The target is a HicB family antitoxin from a Poribacteria bacterium, part of a type II toxin-antitoxin system, and the sequence used may represent one domain. The binding site spans a helix with acidic and hydrophobic side chains, neighbouring strands and nearby loops.

Target: MVAMGYKDYIAHIFYSEEDGCFVGDLVGIRDIVCFHADSLEEIRTVFEETVNDYVLMCEELGRPAQKPVLENQAVAAG

Starting nanobody: DVQLQASGGGSVQAGGSLRLSCVASQNISSFNSVGWYRQVPGSQRERVALILLITKRYAGSVEGRFTISRDNAKNSIYLQMNNLKPEDSAVYYCRAERRDFYWGQGTQVTVSS

Computed backbone of the complex, before any changes:
Amino acid sequence: MVAMGYKDYIAHIFYSEEDGCFVGDLVGIRDIVCFHADSLEEIRTVFEETVNDYVLMCEELGRPAQKPVLENQAVAAG
Amino acid sequence: DVQLQASGGGSVQAGGSLRLSCVASQNISSFNSVGWYRQVPGSQRERVALILLITKRYAGSVEGRFTISRDNAKNSIYLQMNNLKPEDSAVYYCRAERRDFYWGQGTQVTVSS
Repeated sequence: MVAMGYKDYIAHIFYSEEDGCFVGDLVGIRDIVCFHADSLEEIRTVFEETVNDYVLMCEELGRPAQKPVLENQAVAAG
Repeated sequence: DVQLQASGGGSVQAGGSLRLSCVASQNISSFNSVGWYRQVPGSQRERVALILLITKRYAGSVEGRFTISRDNAKNSIYLQMNNLKPEDSAVYYCRAERRDFYWGQGTQVTVSS
């Protein structure tokens, strides 16, 4: 429902009634990277930490962090 | 399906320590986040500690006393609880997240004054 951006990553965030919290996923990459928080106020911080952790984890594993496909250059949609 | 089995609860005097363990049926390195939650009857379940991918987060009431860790070789998640207080008494649940949340069965921690 809601989209947020940080360091070239985009997350889609929605409220999960089943889990009683907000959940988010990084979009546009093959890795499954998700996170959650109890409030919209908290979710921005968790999103940013998740992105930073994802990049660091990829470095620790010895593989490049995937970057999402962005339509933000020449003809940028958006 | 992922199965999680929590253990290590028990009774301890205030000031004591306990270590909770949670063993997963799948390699825990495939989970985005792992964590521990606790619940007192009549209250909502609260998050106690969480590992995102790398970063650890703690509830303010336990910061400095509790340490979350994971051991991928043993498919295990741990919660080291030091300087326990009566208000830490609760049923503790482990949880793992990939696309869905996976919960363990609870383990009771009782801290007596």

Residues are numbered sequentially along each chain, without an antibody numbering scheme. All structures and binding outcomes here are computed predictions, not measurements. Each variant mutates the reference, meaning the best nanobody so far, and is compared with it.

## Variant 1

N32L + T55V is predicted to weaken binding sharply. In the starting design, CDR1 Asn32 hydrogen-bonds to the backbone of target Ile32 and Cys34, while CDR2 Thr55 hydrogen-bonds to target Asp53. Neither new side chain can form such bonds, a plausible reason why no reliable complex emerges. The reference stays.

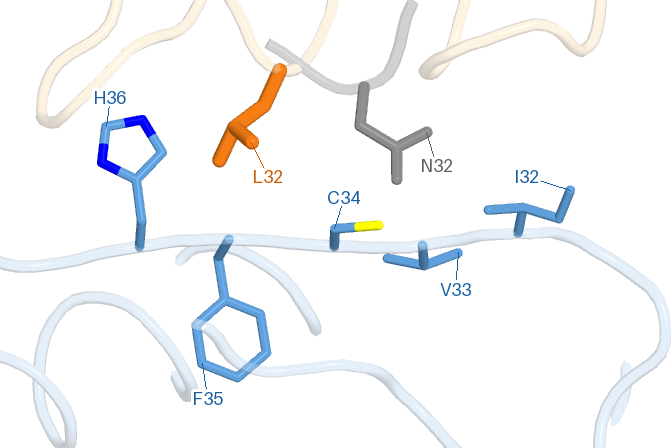
N32L near target Ile32, Val33 and Cys34, with the old side chain gray, the new one orange and target residues blue. Throughout, dashed lines are the polar contacts of just the one model drawn; only those that persist from model to model count as bonds in the text.

## Variant 2

L53K + T55Y is expected to reduce affinity greatly, and is dropped. Binder Leu53 rests against Asp53, Tyr54 and Met57 on the target helix. Lysine would bring charge into this partly hydrophobic patch, and tyrosine replaces Thr55's compact hydrogen-bonding group with a bulky ring. The modelled placement is too uncertain to separate these effects.

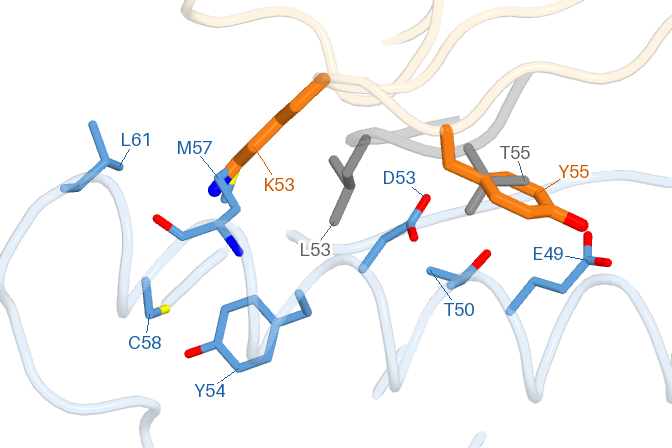
L53K + T55Y, overlaid on the reference pose, near target Asp53, Tyr54 and Met57.

## Variant 3

For L52W + R95G, a large loss of affinity is predicted. CDR2 Leu52 touches target Val46 and Glu49, and CDR3 Arg95 hydrogen-bonds to target His36. Tryptophan may crowd the helix, while glycine removes the bonding side chain altogether. No dependable pose results, and the reference stands.

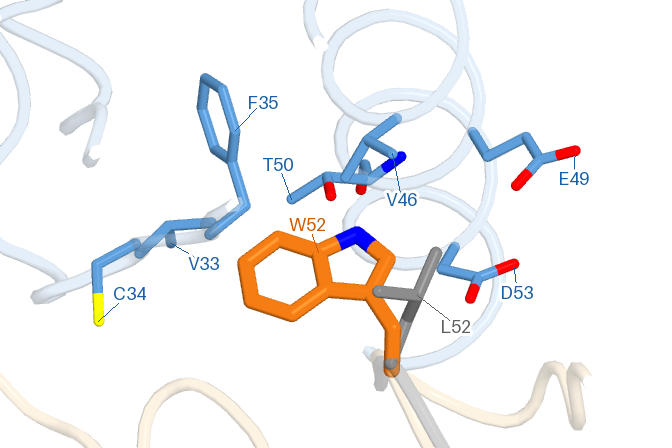
L52W, overlaid on the reference pose, near target Phe35, Val46 and Glu49.

## Variant 4

L52V + R57Q is predicted to weaken binding severely. Binder Arg57, in CDR2, forms salt bridges with target Glu42 and Glu49, which neutral glutamine cannot replace. Valine also shortens the side chain facing target Val46. Either could explain the lack of a convincing pose, and neither is kept.

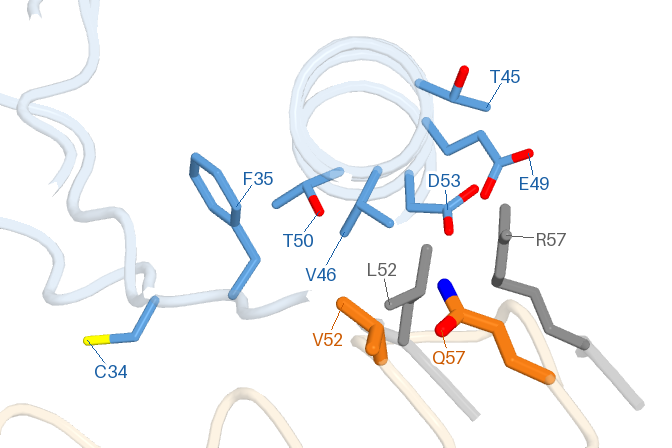
L52V + R57Q near target Val46, Glu49 and Asp53.

## Variant 5

N32F + E97I is expected to reduce affinity. Binder Phe32 touches target Ile32 and Cys34 but loses asparagine's hydrogen bonds. In CDR3, Glu97 lies against target Cys34 and Phe35 and bonds to His36, whereas Ile97 only packs against His36. Binder Arg95 loses its bond to that histidine too. The added hydrophobic surface apparently fails to repay these losses, so the reference remains.

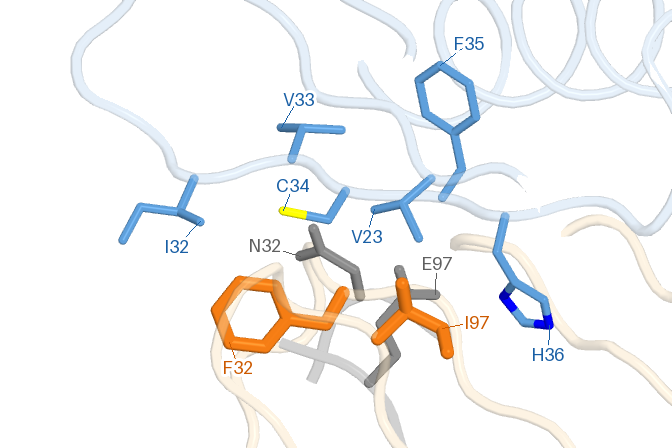
N32F + E97I near target Ile32, Cys34, Phe35 and His36.

## Variant 6

S30F + L53I is predicted to strengthen binding. CDR1 Ser30 has no lasting contact, but Phe30 reaches target Met57 and Leu61, and neighbouring binder Phe31 gains target Asp31, Val33 and Cys58. Binder Ile53 keeps leucine's packing, though not its backbone hydrogen bond to target Asp53. Covering more hydrophobic surface probably drives the gain. This variant becomes the reference.

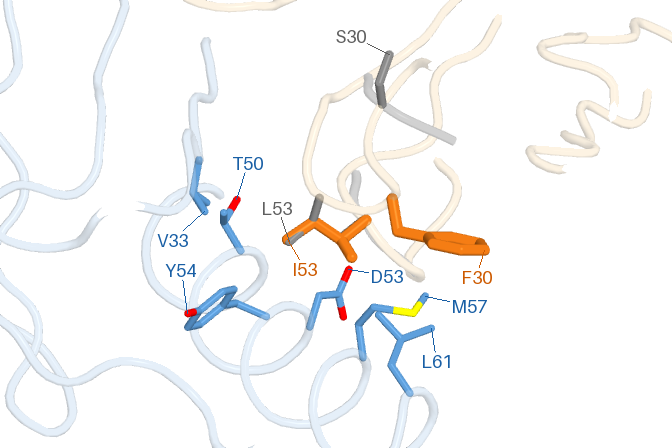
S30F + L53I near target Tyr54, Met57 and Leu61.

## Variant 7

F30R + I53L lowers the expected affinity. Binder Arg30 still touches target Met57 and Leu61, but a flexible, charged chain likely suits them less than an aromatic ring does. Binder Leu53 recovers the backbone bond to target Asp53 while losing Met57. Phe30 and Ile53 stay in the reference.

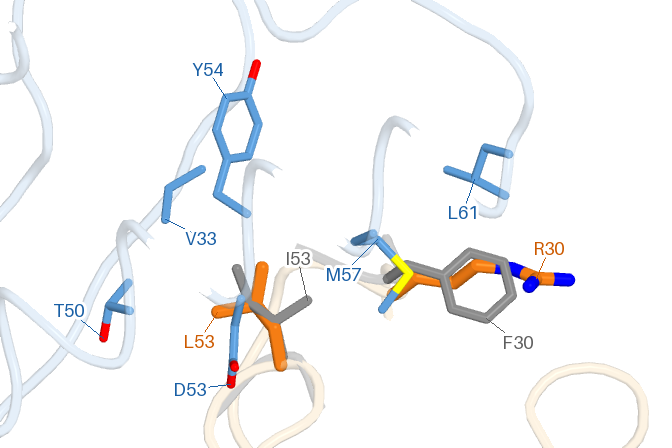
F30R + I53L near target Asp53, Met57 and Leu61.

## Variant 8

L52E + E97L is expected to enhance affinity. Binder Leu97 trades glutamate's hydrogen bonds for packing across target Cys34, Phe35 and His36, and binder Arg95 now leans on His36 too. Binder Glu52 touches target Glu49 as leucine does, but brings negative charge close to Glu49 and Asp53. That should be repulsive, so Leu97 is the likelier source of the gain, although it is not tested alone. Both mutations enter the reference.

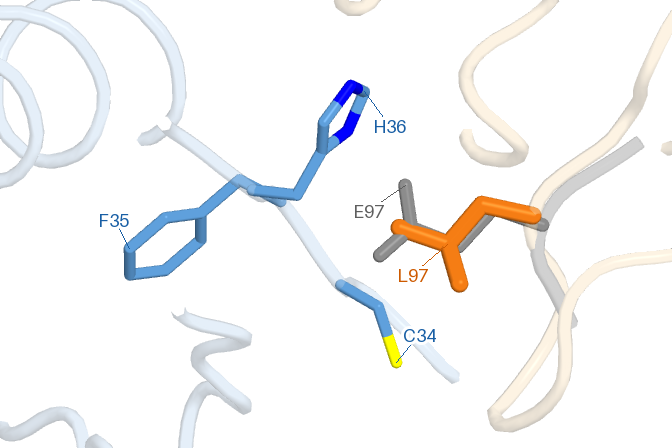
E97L near target Cys34, Phe35 and His36.

## Variant 9

With E52K + F101S, binding is predicted to weaken drastically. Binder Lys52 removes the like-charge pairing but only grazes target Glu49. CDR3 Phe101 covers target Asp19, Cys21, Val23 and His36, whereas serine only hydrogen-bonds to Asp19. The pose shifts, and binder Phe30 takes over target Asp31 and Val33 from Phe31. Losing the ring at 101 may outweigh any electrostatic benefit. The reference is retained.

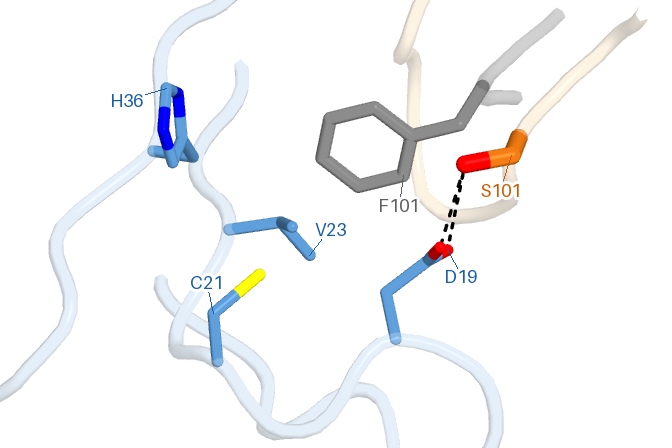
F101S near target Asp19, Cys21, Val23 and His36.

## Variant 10

S29F + N32S is expected to leave affinity essentially unchanged. Neither serine nor phenylalanine at CDR1 position 29 contacts the target steadily here. Binder Asn32 by now only brushes target Ile32, so serine has little to lose. Despite new contacts elsewhere, including binder Ser33 with target His36, the reference stays.

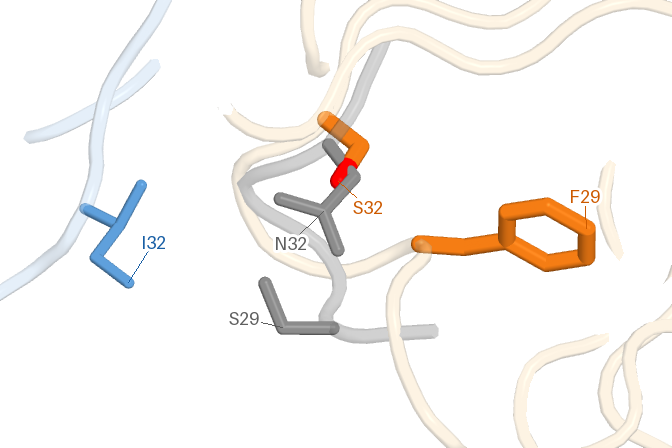
S29F + N32S near target Ile32.

## Variant 11

I53F + R99F is predicted to weaken binding greatly, and is discarded. Binder Ile53 fits against target Asp53, Tyr54 and Met57, while CDR3 Arg99 lies on target Ile32. A rigid ring may be a poor fit at either place, but without a trustworthy pose the cause remains open.

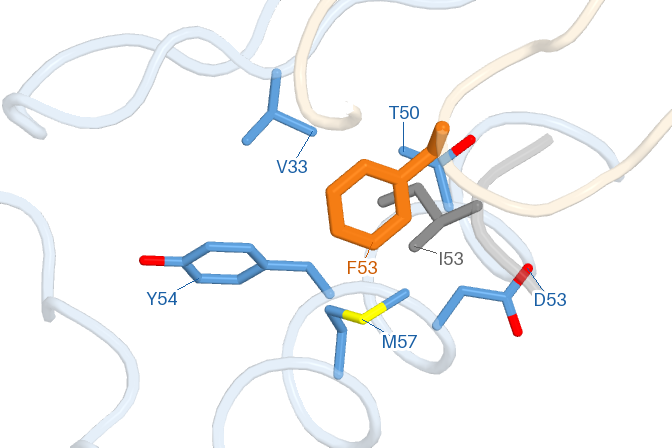
I53F near target Asp53, Tyr54 and Met57.

## Variant 12

S33D + R98V makes little difference to predicted affinity. CDR1 Asp33 turns serine's faint contact with target His36 into a hydrogen bond, while CDR3 Val98 loses arginine's marginal touch on target Ile32. Framework Arg47 exchanges its salt bridge to target Glu42 for a bond to His36. Gains and losses seem to cancel, and the reference is unchanged.

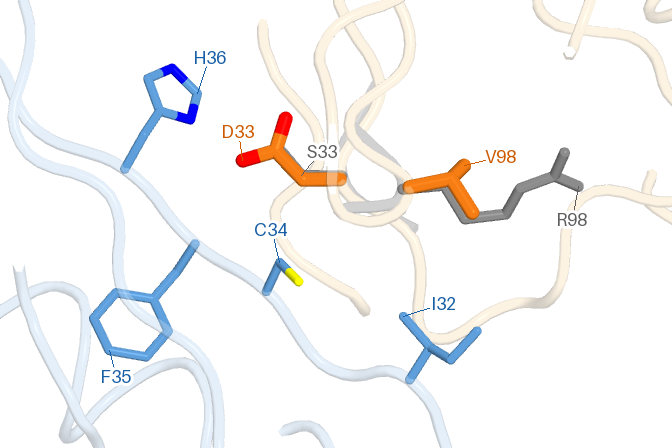
S33D + R98V near target Ile32, Cys34 and His36.

## Variant 13

T55I + L97V is expected to reduce affinity sharply. Binder Ile55 loses both the backbone and side-chain hydrogen bonds that threonine makes to target Asp53. The shorter binder Val97 keeps target Cys34 but misses Phe35 and His36, and binder Arg47 loses its salt bridge. The grip on both helix and strand appears to loosen, so neither mutation is adopted.

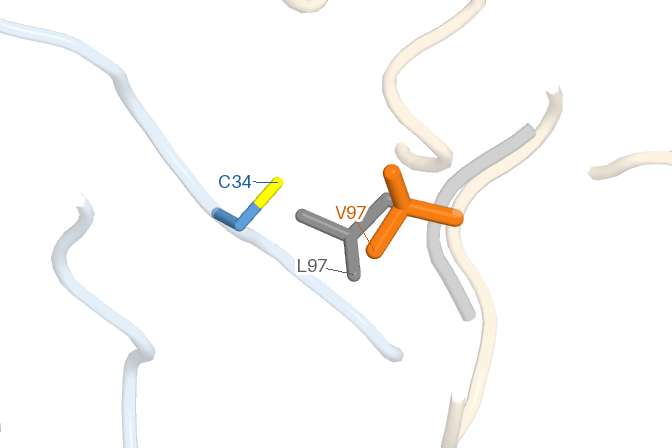
L97V near target Cys34, with the reference binder overlaid on the new pose.

## Variant 14

For I53K + R99P, much weaker binding is predicted. Lysine again puts charge at binder position 53, beside target Tyr54 and Met57. Proline removes the long Arg99 side chain that rests on target Ile32 and may distort CDR3. These explanations are tentative because no credible pose forms. The reference holds.

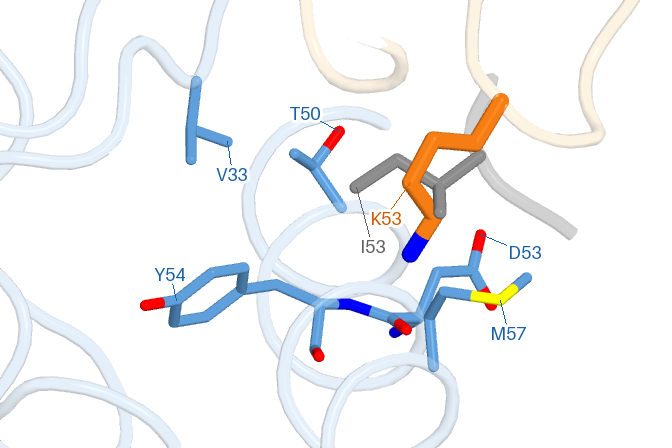
I53K near target Asp53, Tyr54 and Met57.

## Variant 15

V34M + R98Y is predicted to strengthen binding. Binder Tyr98 lays its ring on target Ile32, which arginine scarcely reaches. Binder Ser29 gains a bond to that residue's backbone, Phe31 reaches target Leu61, and Leu50 meets target His36 as Arg95 leaves it. CDR1 position 34 has no steady target contact before or after, so any contribution is presumably indirect. This becomes the reference.

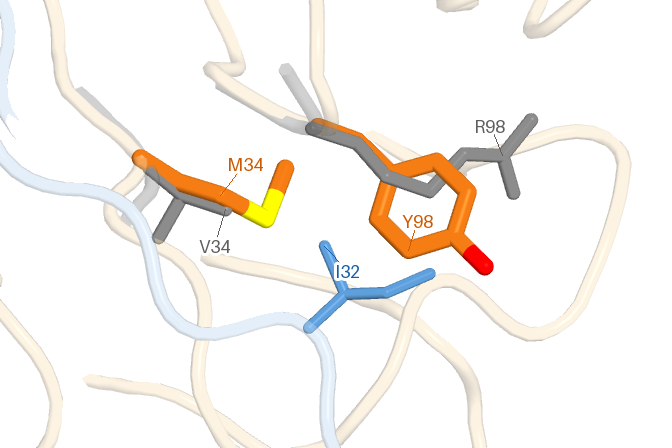
V34M + R98Y near target Ile32.

## Variant 16

F30L + L97V is expected to reduce affinity. Binder Leu30 keeps target Met57 and Leu61 with a smaller side chain, Val97 falls short of target Phe35, and Phe31 loses target Leu61. Binder Asn32 regains hydrogen bonds to the target backbone, but these apparently cannot offset the thinner packing. The reference is kept.

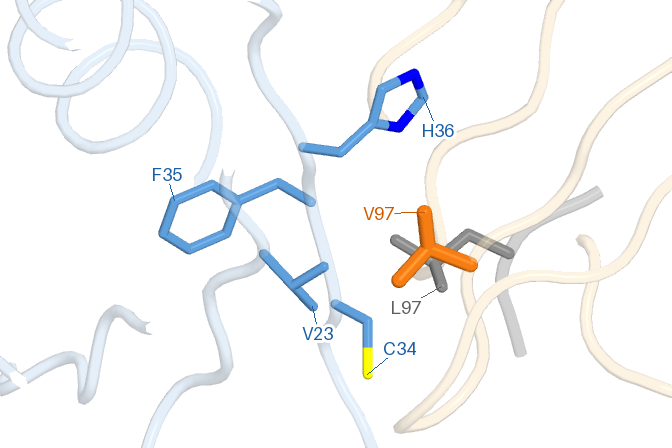
L97V near target Cys34, Phe35 and His36.

## Variant 17

I53L + Y98R is predicted to weaken binding. Binder Leu53 touches the same target residues as isoleucine, but Arg98 hardly reaches target Ile32, and the contacts gained by binder Ser29 and Phe31 disappear. This suggests that Tyr98 helps support CDR1, though a subtler effect at position 53 is possible. The reference stays.

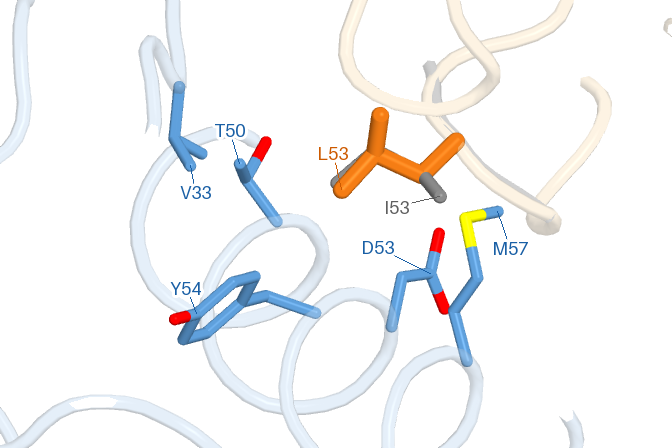
I53L near target Asp53, Tyr54 and Met57.

## What the predictions favor

The best design is variant 15, carrying S30F + V34M + L52E + L53I + E97L + R98Y. Its interface is confidently modelled, and it is expected to bind far more strongly than the starting nanobody.

Final nanobody: DVQLQASGGGSVQAGGSLRLSCVASQNISFFNSMGWYRQVPGSQRERVALIEIITKRYAGSVEGRFTISRDNAKNSIYLQMNNLKPEDSAVYYCRALYRDFYWGQGTQVTVSS

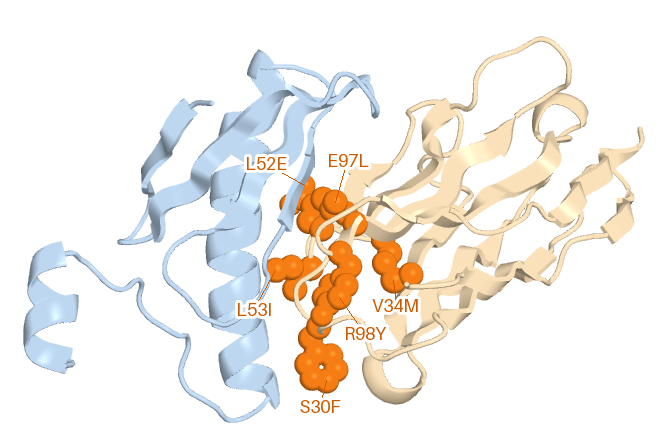
The final complex, with the target pale blue, the binder pale orange and side chains that differ from the start as orange spheres.

The predictions favor broad hydrophobic coverage. Aromatic rings at binder positions 30 and 31 cover the patch around target Met57 and Leu61, with Ile53 and Ile54 along the same helix. In CDR3, leucine at 97 spans target Cys34, Phe35 and His36, Tyr98 and Arg99 rest on target Ile32, and Phe101 covers target Cys21 and Val23.

The helix's acidic residues appear to need polar partners: binder Thr55 for target Asp53, and binder Arg47 and Arg57 for target Glu42 and Glu49. Binder Glu52 is tolerated nearby, without evidence that it helps.

Because mutations come in pairs, individual preferences remain inferences. The predictions argue against lysine or phenylalanine at binder position 53, replacing Thr55 with a hydrophobic or bulky residue, neutralizing Arg57, and shrinking the side chains at 30, 97 or 101.